Student: The target is an S100-A1-like protein from the fish Gouania willdenowi, and the binder is a 92-residue minibinder.

Target: MAHLESIITDMVAMFEEHAKGDGKINKEEFISLIDKEIKNPEIKAKIKNMDLEKAMERMDKNRDGDIDFREFCKCVCFMAKRCYMAKAGKEMD

Starting binder: SNKLKKLIAYMLKNESKFSPIFQDFLSEFREIVREEDDPKEMAKKVSNLVFWFGVLYASELSDEEEDFLLKLQWHAERNPERFYRVAKELVN

Here is the predicted structure of the unmutated complex.
């Protein structure tokens, strides 16, 4: 399987592994997915130091926003953009 | 270039025009800047705030708002001392 195709297939499989019967992932399960699938020490530290009380308050405010596949793709894209900026070592205009 | 100063000033000036989620981000951002007096701790807290808002609420943010989050985090992590000085000046 070609490299890009393998990445995409794995991304879909990862979402499907965590999705409930309605095809969505709640935000707590998404945090668990990040913890399981990302080894970067900085991200691990962010999870460890997360203010759970404030995070739960935000989640309750937006609880009808469980994550479908389209939204999952946006979340992954945000992390990819973050990684890209860090490697470029330059603010994008 | 005062890219960081222009970025923060623009966000604070136009707060009411942003999405509700981004307005919540700015409220939390102001709290961090007001309460934190150590540049490295401020940068760490801002970086964490950006990461979780961007990751958990990506679908609620416009492309512009995501871009502001990414740039803010970049500046905070790249030069915490400069970030601290500019943020303290602008947040009051």

What is the site like?

Tutor: It is mostly helical, with hydrophobic side chains bordered by many charged ones. Every structure here is computed rather than measured, as is every verdict on whether binding rises, falls or holds. Each mutant is compared with the reference, the best design so far.

Student: After W52K+H75W, how well does this binder bind?

Tutor: Probably about as well as before. In binder helix 3, W52 touches the target's I31, K46, I47 and M50, while lysine keeps only M50. In helix 4, tryptophan rests against target E91, replacing a hydrogen bond. The large ring at 52 seems dispensable.

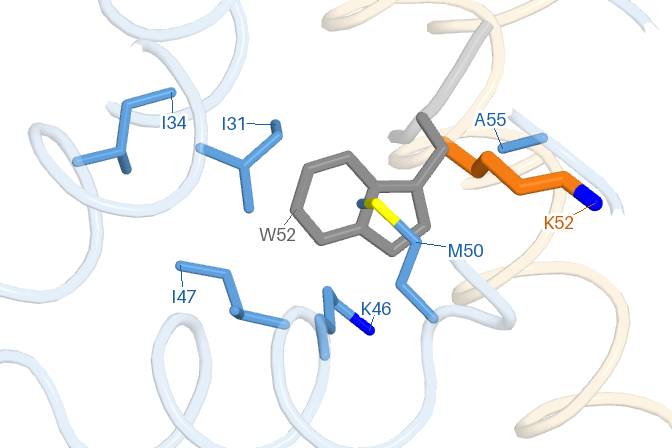
W52K near target K46, I47 and M50, with the old side chain gray, the new one orange and target residues blue. The close-ups each come from a single predicted structure, whose polar contacts are dashed; the text goes by what most predictions agree on, which may be fewer bonds.

Student: If the V55F+W74R mutant were made, would it lose its grip?

Tutor: Yes, its predicted grip loosens. Binder V55, in helix 3, sits among the target's F30, F78 and M79; phenylalanine also reaches I34 and C75. In helix 4, arginine trades W74's contacts with target M85 and G89 through E91 for M92. Crowding at 55 or the lost ring at 74 could be responsible.

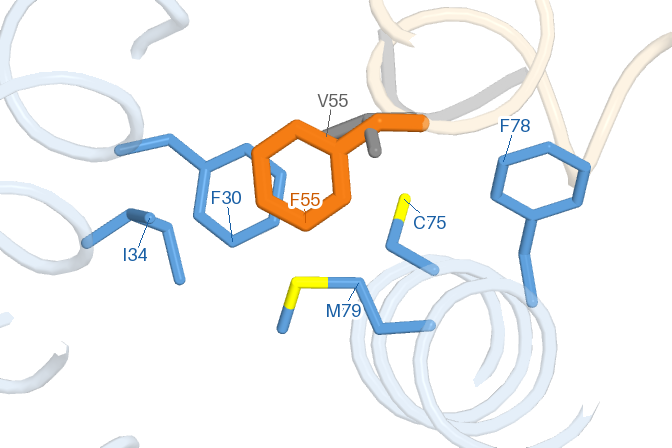
V55F among target F30, I34, C75, F78 and M79.

Student: I'm worried D24E+E66A might wreck binding. Should I be?

Tutor: No, predicted binding is left alone. Position 24, in binder helix 2, exchanges a salt bridge with target K61 for contact with R58. Position 66, in helix 4, loses its bridge to target K81, but binder D67 takes that over, perhaps compensating.

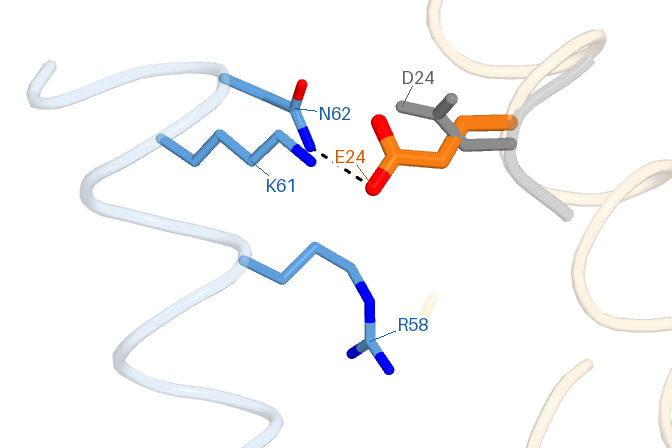
D24E near target R58 and K61.

Student: Does K3R bring stronger binding than the reference?

Tutor: No, modelled binding matches it. Either positive side chain in binder helix 1 pairs with target D93.

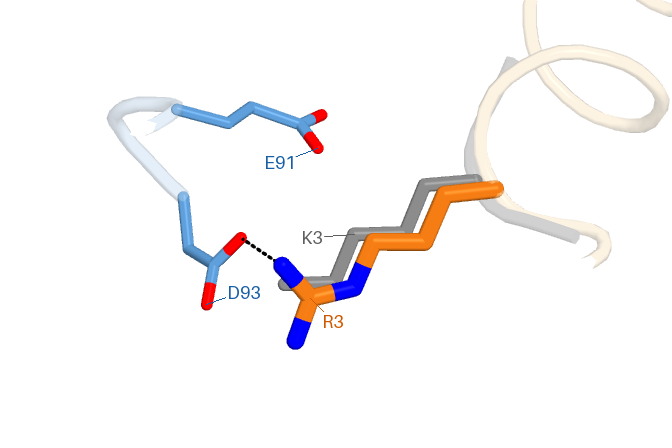
K3R near target E91 and D93.

Student: Should I expect E28N to boost binding?

Tutor: No, expect no change. In binder helix 2, salt bridges to target K54 and R58 give way to a hydrogen bond with R58's backbone. Binder F53 and L56 also gain target M59, which may offset the loss.

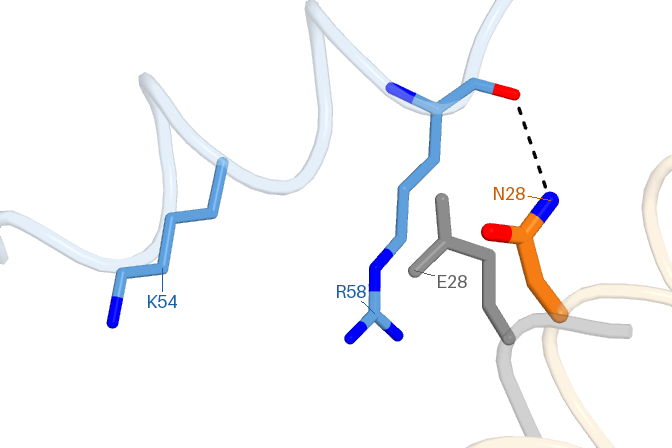
E28N near target K54 and R58.

Student: F53Y+A58V: good idea or bad for binding?

Tutor: Neither, as computed binding holds steady. Either ring at 53, in binder helix 3, lies against target R58. In the following loop, valine keeps the target's K74 and C75 and adds F78, without evident benefit.

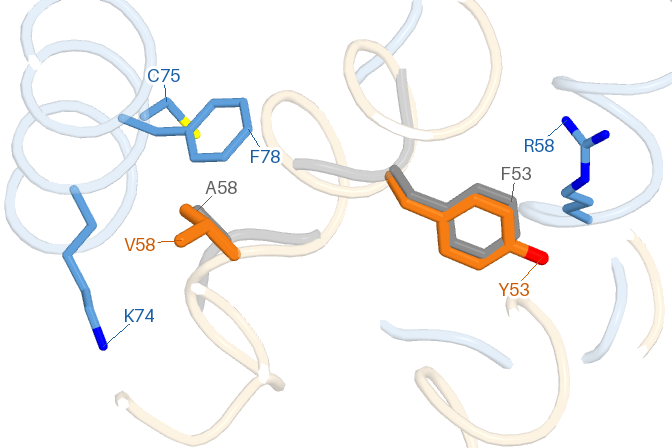
F53Y and A58V near target R58, K74, C75 and F78.

Student: How well does it bind after L56T?

Tutor: Probably less well. Binder L56, ending helix 3, touches target I31 and makes a backbone hydrogen bond to K27. Threonine shifts to the target's M59 and R63, and may be too short and polar to replace leucine.

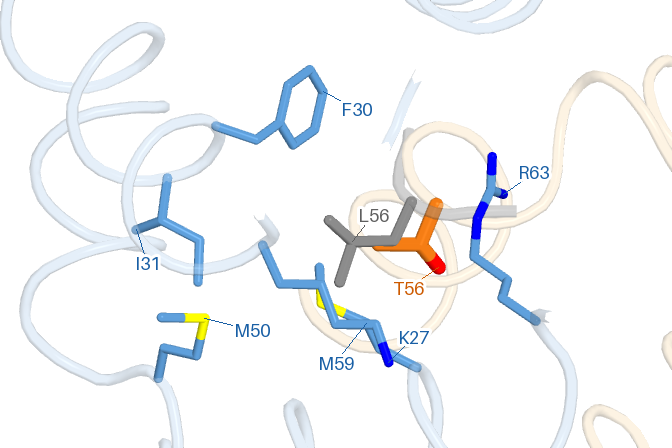
L56T with target K27, I31, M59 and R63.

Student: Would V55R+L56H lose its grip?

Tutor: Yes, the predicted grip loosens greatly. No reliable bound arrangement emerges, so the new contacts are unknown. Both binder positions face greasy target residues, where charged or polar groups would plausibly be costly to bury.

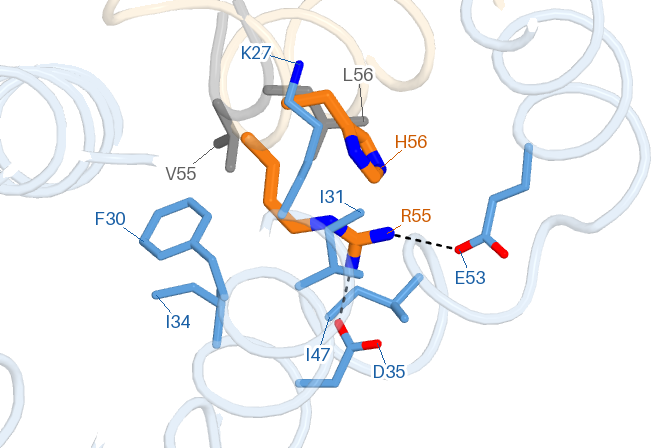
V55R and L56H near target F30, I31 and I34.

Student: Should I worry that V55K+Q73W might wreck binding?

Tutor: Yes, binding is predicted to worsen sharply, and the binder's placement is again uncertain. Lysine brings charge to the hydrophobic spot at 55, while tryptophan replaces the helix 4 glutamine that hydrogen-bonds to target R82. I suspect the charge, though neither swap is isolated.

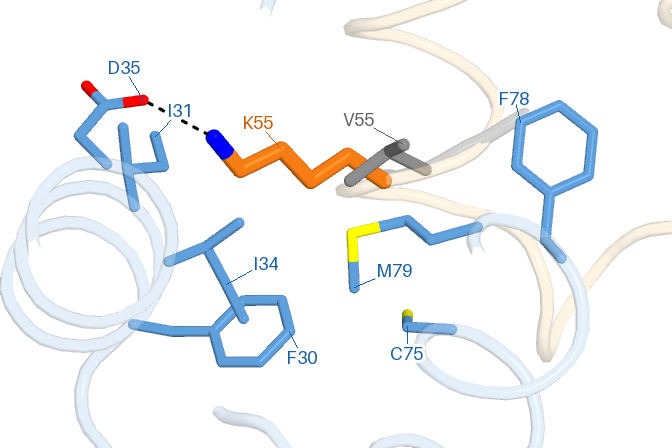
V55K near target F30, F78 and M79.

Student: Does W52E bind more strongly than the reference?

Tutor: Yes, stronger binding is predicted. Glutamate gives up the target's I31, K46 and I47, keeps M50 and forms a salt bridge with R58. Binder Y57 also gains hydrogen bonds to target R58 and the backbone of A55. Since the earlier mutant with lysine here only breaks even, negative charge probably matters more than shedding bulk. This becomes the reference.

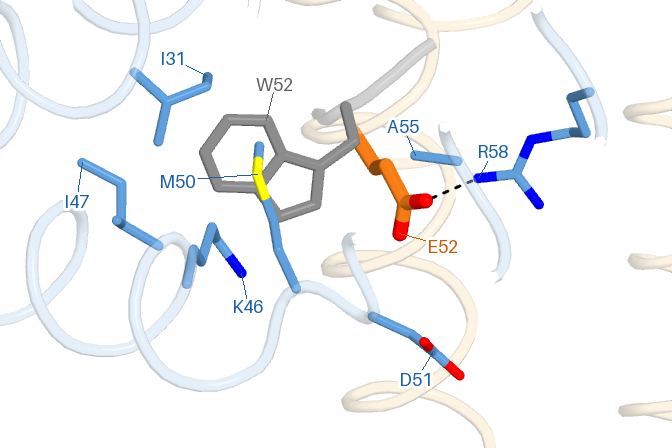
W52E with target K46, M50 and R58.

Student: Should I expect a boost from E28M+E52S?

Tutor: No, expect a decline. Methionine finds no lasting partner where binder E28 bridges to target K54 and R58. Serine keeps target M50 but loses the bridge to R58. Removing both acids probably leaves this positive patch poorly matched.

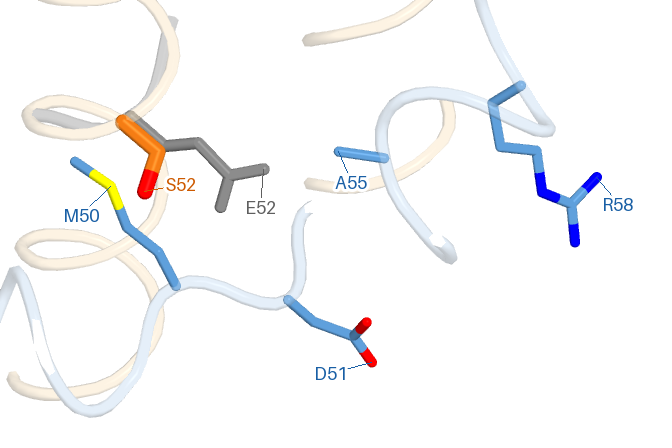
E52S near target M50 and R58.

Student: Is V55I+S59D a good idea or a bad one?

Tutor: Good, as predicted affinity rises. Isoleucine keeps the target's F30, F78 and M79 and adds M50. In the binder's loop, aspartate loses serine's hydrogen bond to target E71 and sits near that like charge, but gains a salt bridge with R70. Either swap could supply the gain, and both enter the reference.

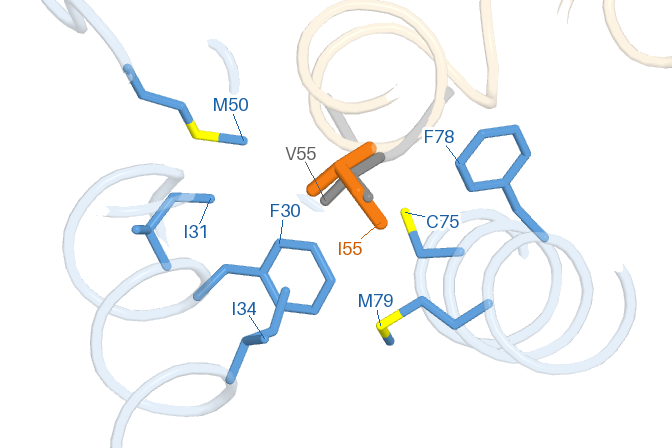
V55I among target F30, M50, F78 and M79.

Student: After A58P+E66S, how well does it bind?

Tutor: Probably better. Proline gives up a backbone hydrogen bond to target K74 but nestles against E71, K74 and C75, and may stiffen the binder's loop. Serine only grazes target F78, and binder D67 again takes over K81. The credit can't be divided, and both swaps carry forward.

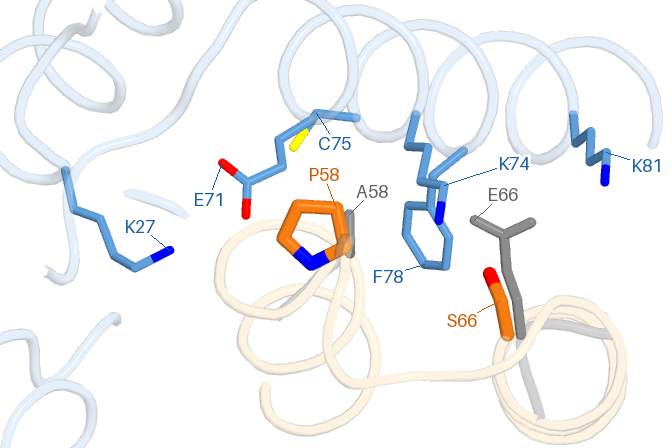
A58P and E66S near target E71, K74, C75, F78 and K81.

Student: Would F51V+Y57A lose its grip?

Tutor: Yes, by a wide margin in the prediction. Binder F51, in helix 3, covers the target's I43, K46 and M50; valine reaches only K46. In the loop, alanine loses Y57's hydrogen bonds to target A55 and R58 and just brushes M59. Both truncations probably leave gaps.

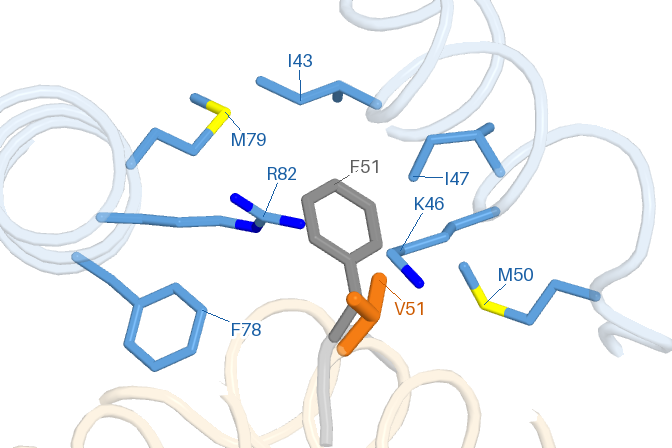
F51V near target I43, K46 and M50.

Student: Could N48Y+F51G wreck binding?

Tutor: Yes, binding is predicted to be much worse. In binder helix 3, tyrosine touches target N49 and M50 but loses N48's hydrogen bond to K46. Glycine retains only glancing contacts and may weaken the helix. That again points to the ring at 51, without isolating it.

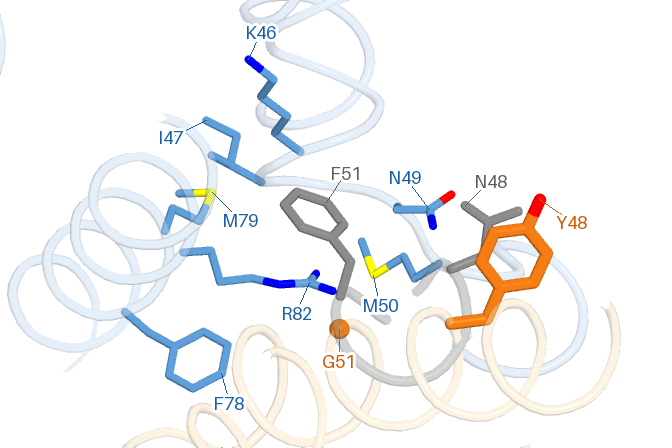
N48Y and F51G near target K46, N49 and M50.

Student: Does P58Y+W74H strengthen binding?

Tutor: No, modelled binding weakens greatly. Tyrosine keeps target K74 and reaches F78, but loses E71 and C75. Histidine keeps target M85 and adds M92, but loses G89 through E91, and binder H75 loses its hydrogen bond to E91. Either swap could be spoiling the fit.

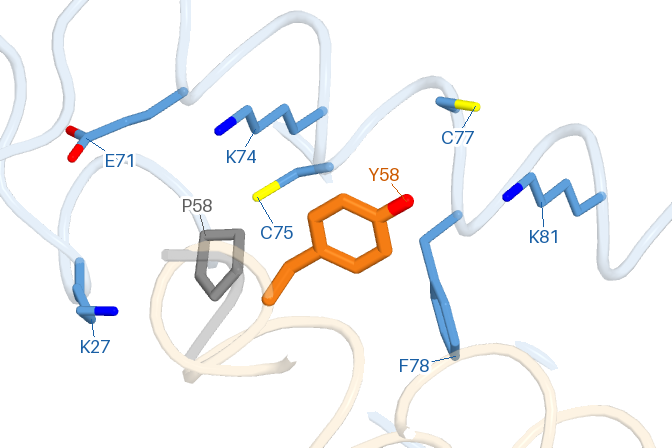
P58Y near target E71, K74, C75 and F78.

Student: Should I expect F53P+L56Y to boost binding?

Tutor: No, expect a steep decline. Proline loses contact with target R58 and may distort binder helix 3. Tyrosine keeps the target's I31, M50 and the backbone bond to K27, exchanging L52 for F30. Those contacts alone hardly explain so large a fall.

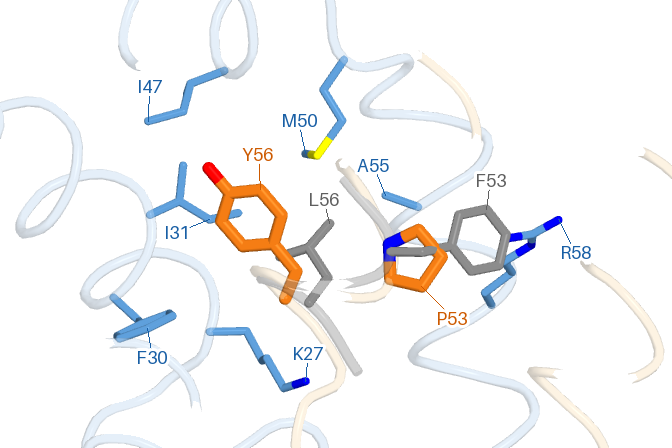
F53P and L56Y near target K27, F30, I31, M50 and R58.

Student: N48P+L56K: good idea or bad?

Tutor: Bad, as predicted binding drops sharply, with no dependable model of the complex. Proline cannot make N48's side-chain hydrogen bond to target K46 and may strain the helix. Lysine puts charge where leucine meets the target's I31, M50 and L52.

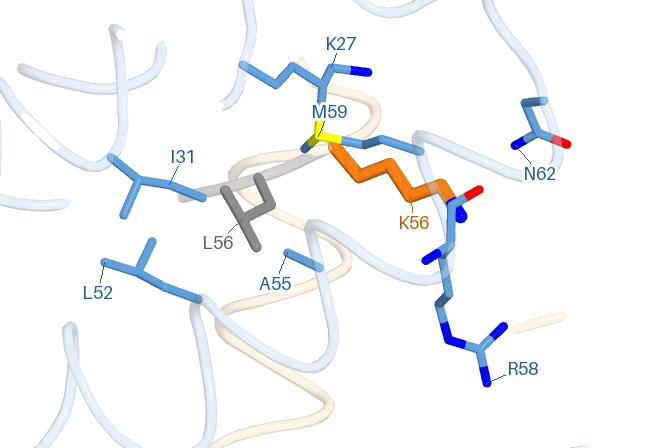
L56K near target K27, I31 and L52.

Student: Which design is best overall?

Tutor: The one carrying W52E+V55I+A58P+S59D+E66S. It is predicted to bind far better than the start, with a confidently modelled interface.

Final binder: SNKLKKLIAYMLKNESKFSPIFQDFLSEFREIVREEDDPKEMAKKVSNLVFEFGILYPDELSDEESDFLLKLQWHAERNPERFYRVAKELVN

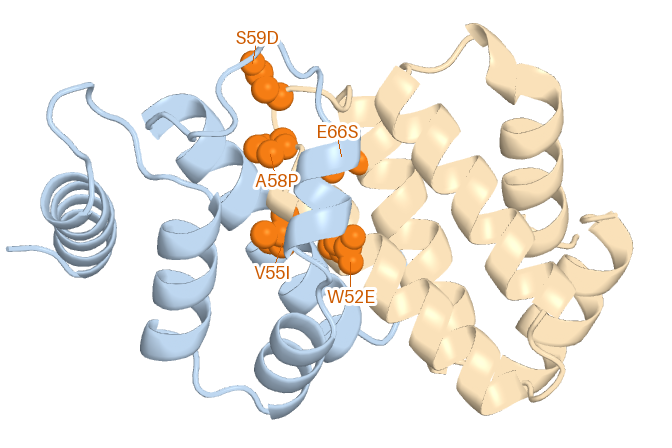
The final complex, with the target pale blue, the binder pale orange and side chains that differ from the start as orange spheres.

Student: So what does this target want from a binder?

Tutor: The predictions favor a hydrophobic center on binder helix 3: an aromatic ring at 51, isoleucine at 55 against the target's F30, M50, F78 and M79, and leucine at 56 against I31. Around it they favor acids facing positive target residues, most clearly glutamate at 52 for R58. The best design also has aspartate at 59 for target R70 and K74, tyrosine and proline at 57 and 58 in the loop, and tryptophan at 74 along the target's tail.

They disfavor charged or polar side chains at 55 and 56, shrinking 51, 57 or 74, proline within helix 3, and removing the acids at 28 and 52 together. Most of these lessons come from paired swaps, so the evidence is firmest for glutamate at 52 and for leucine over threonine at 56.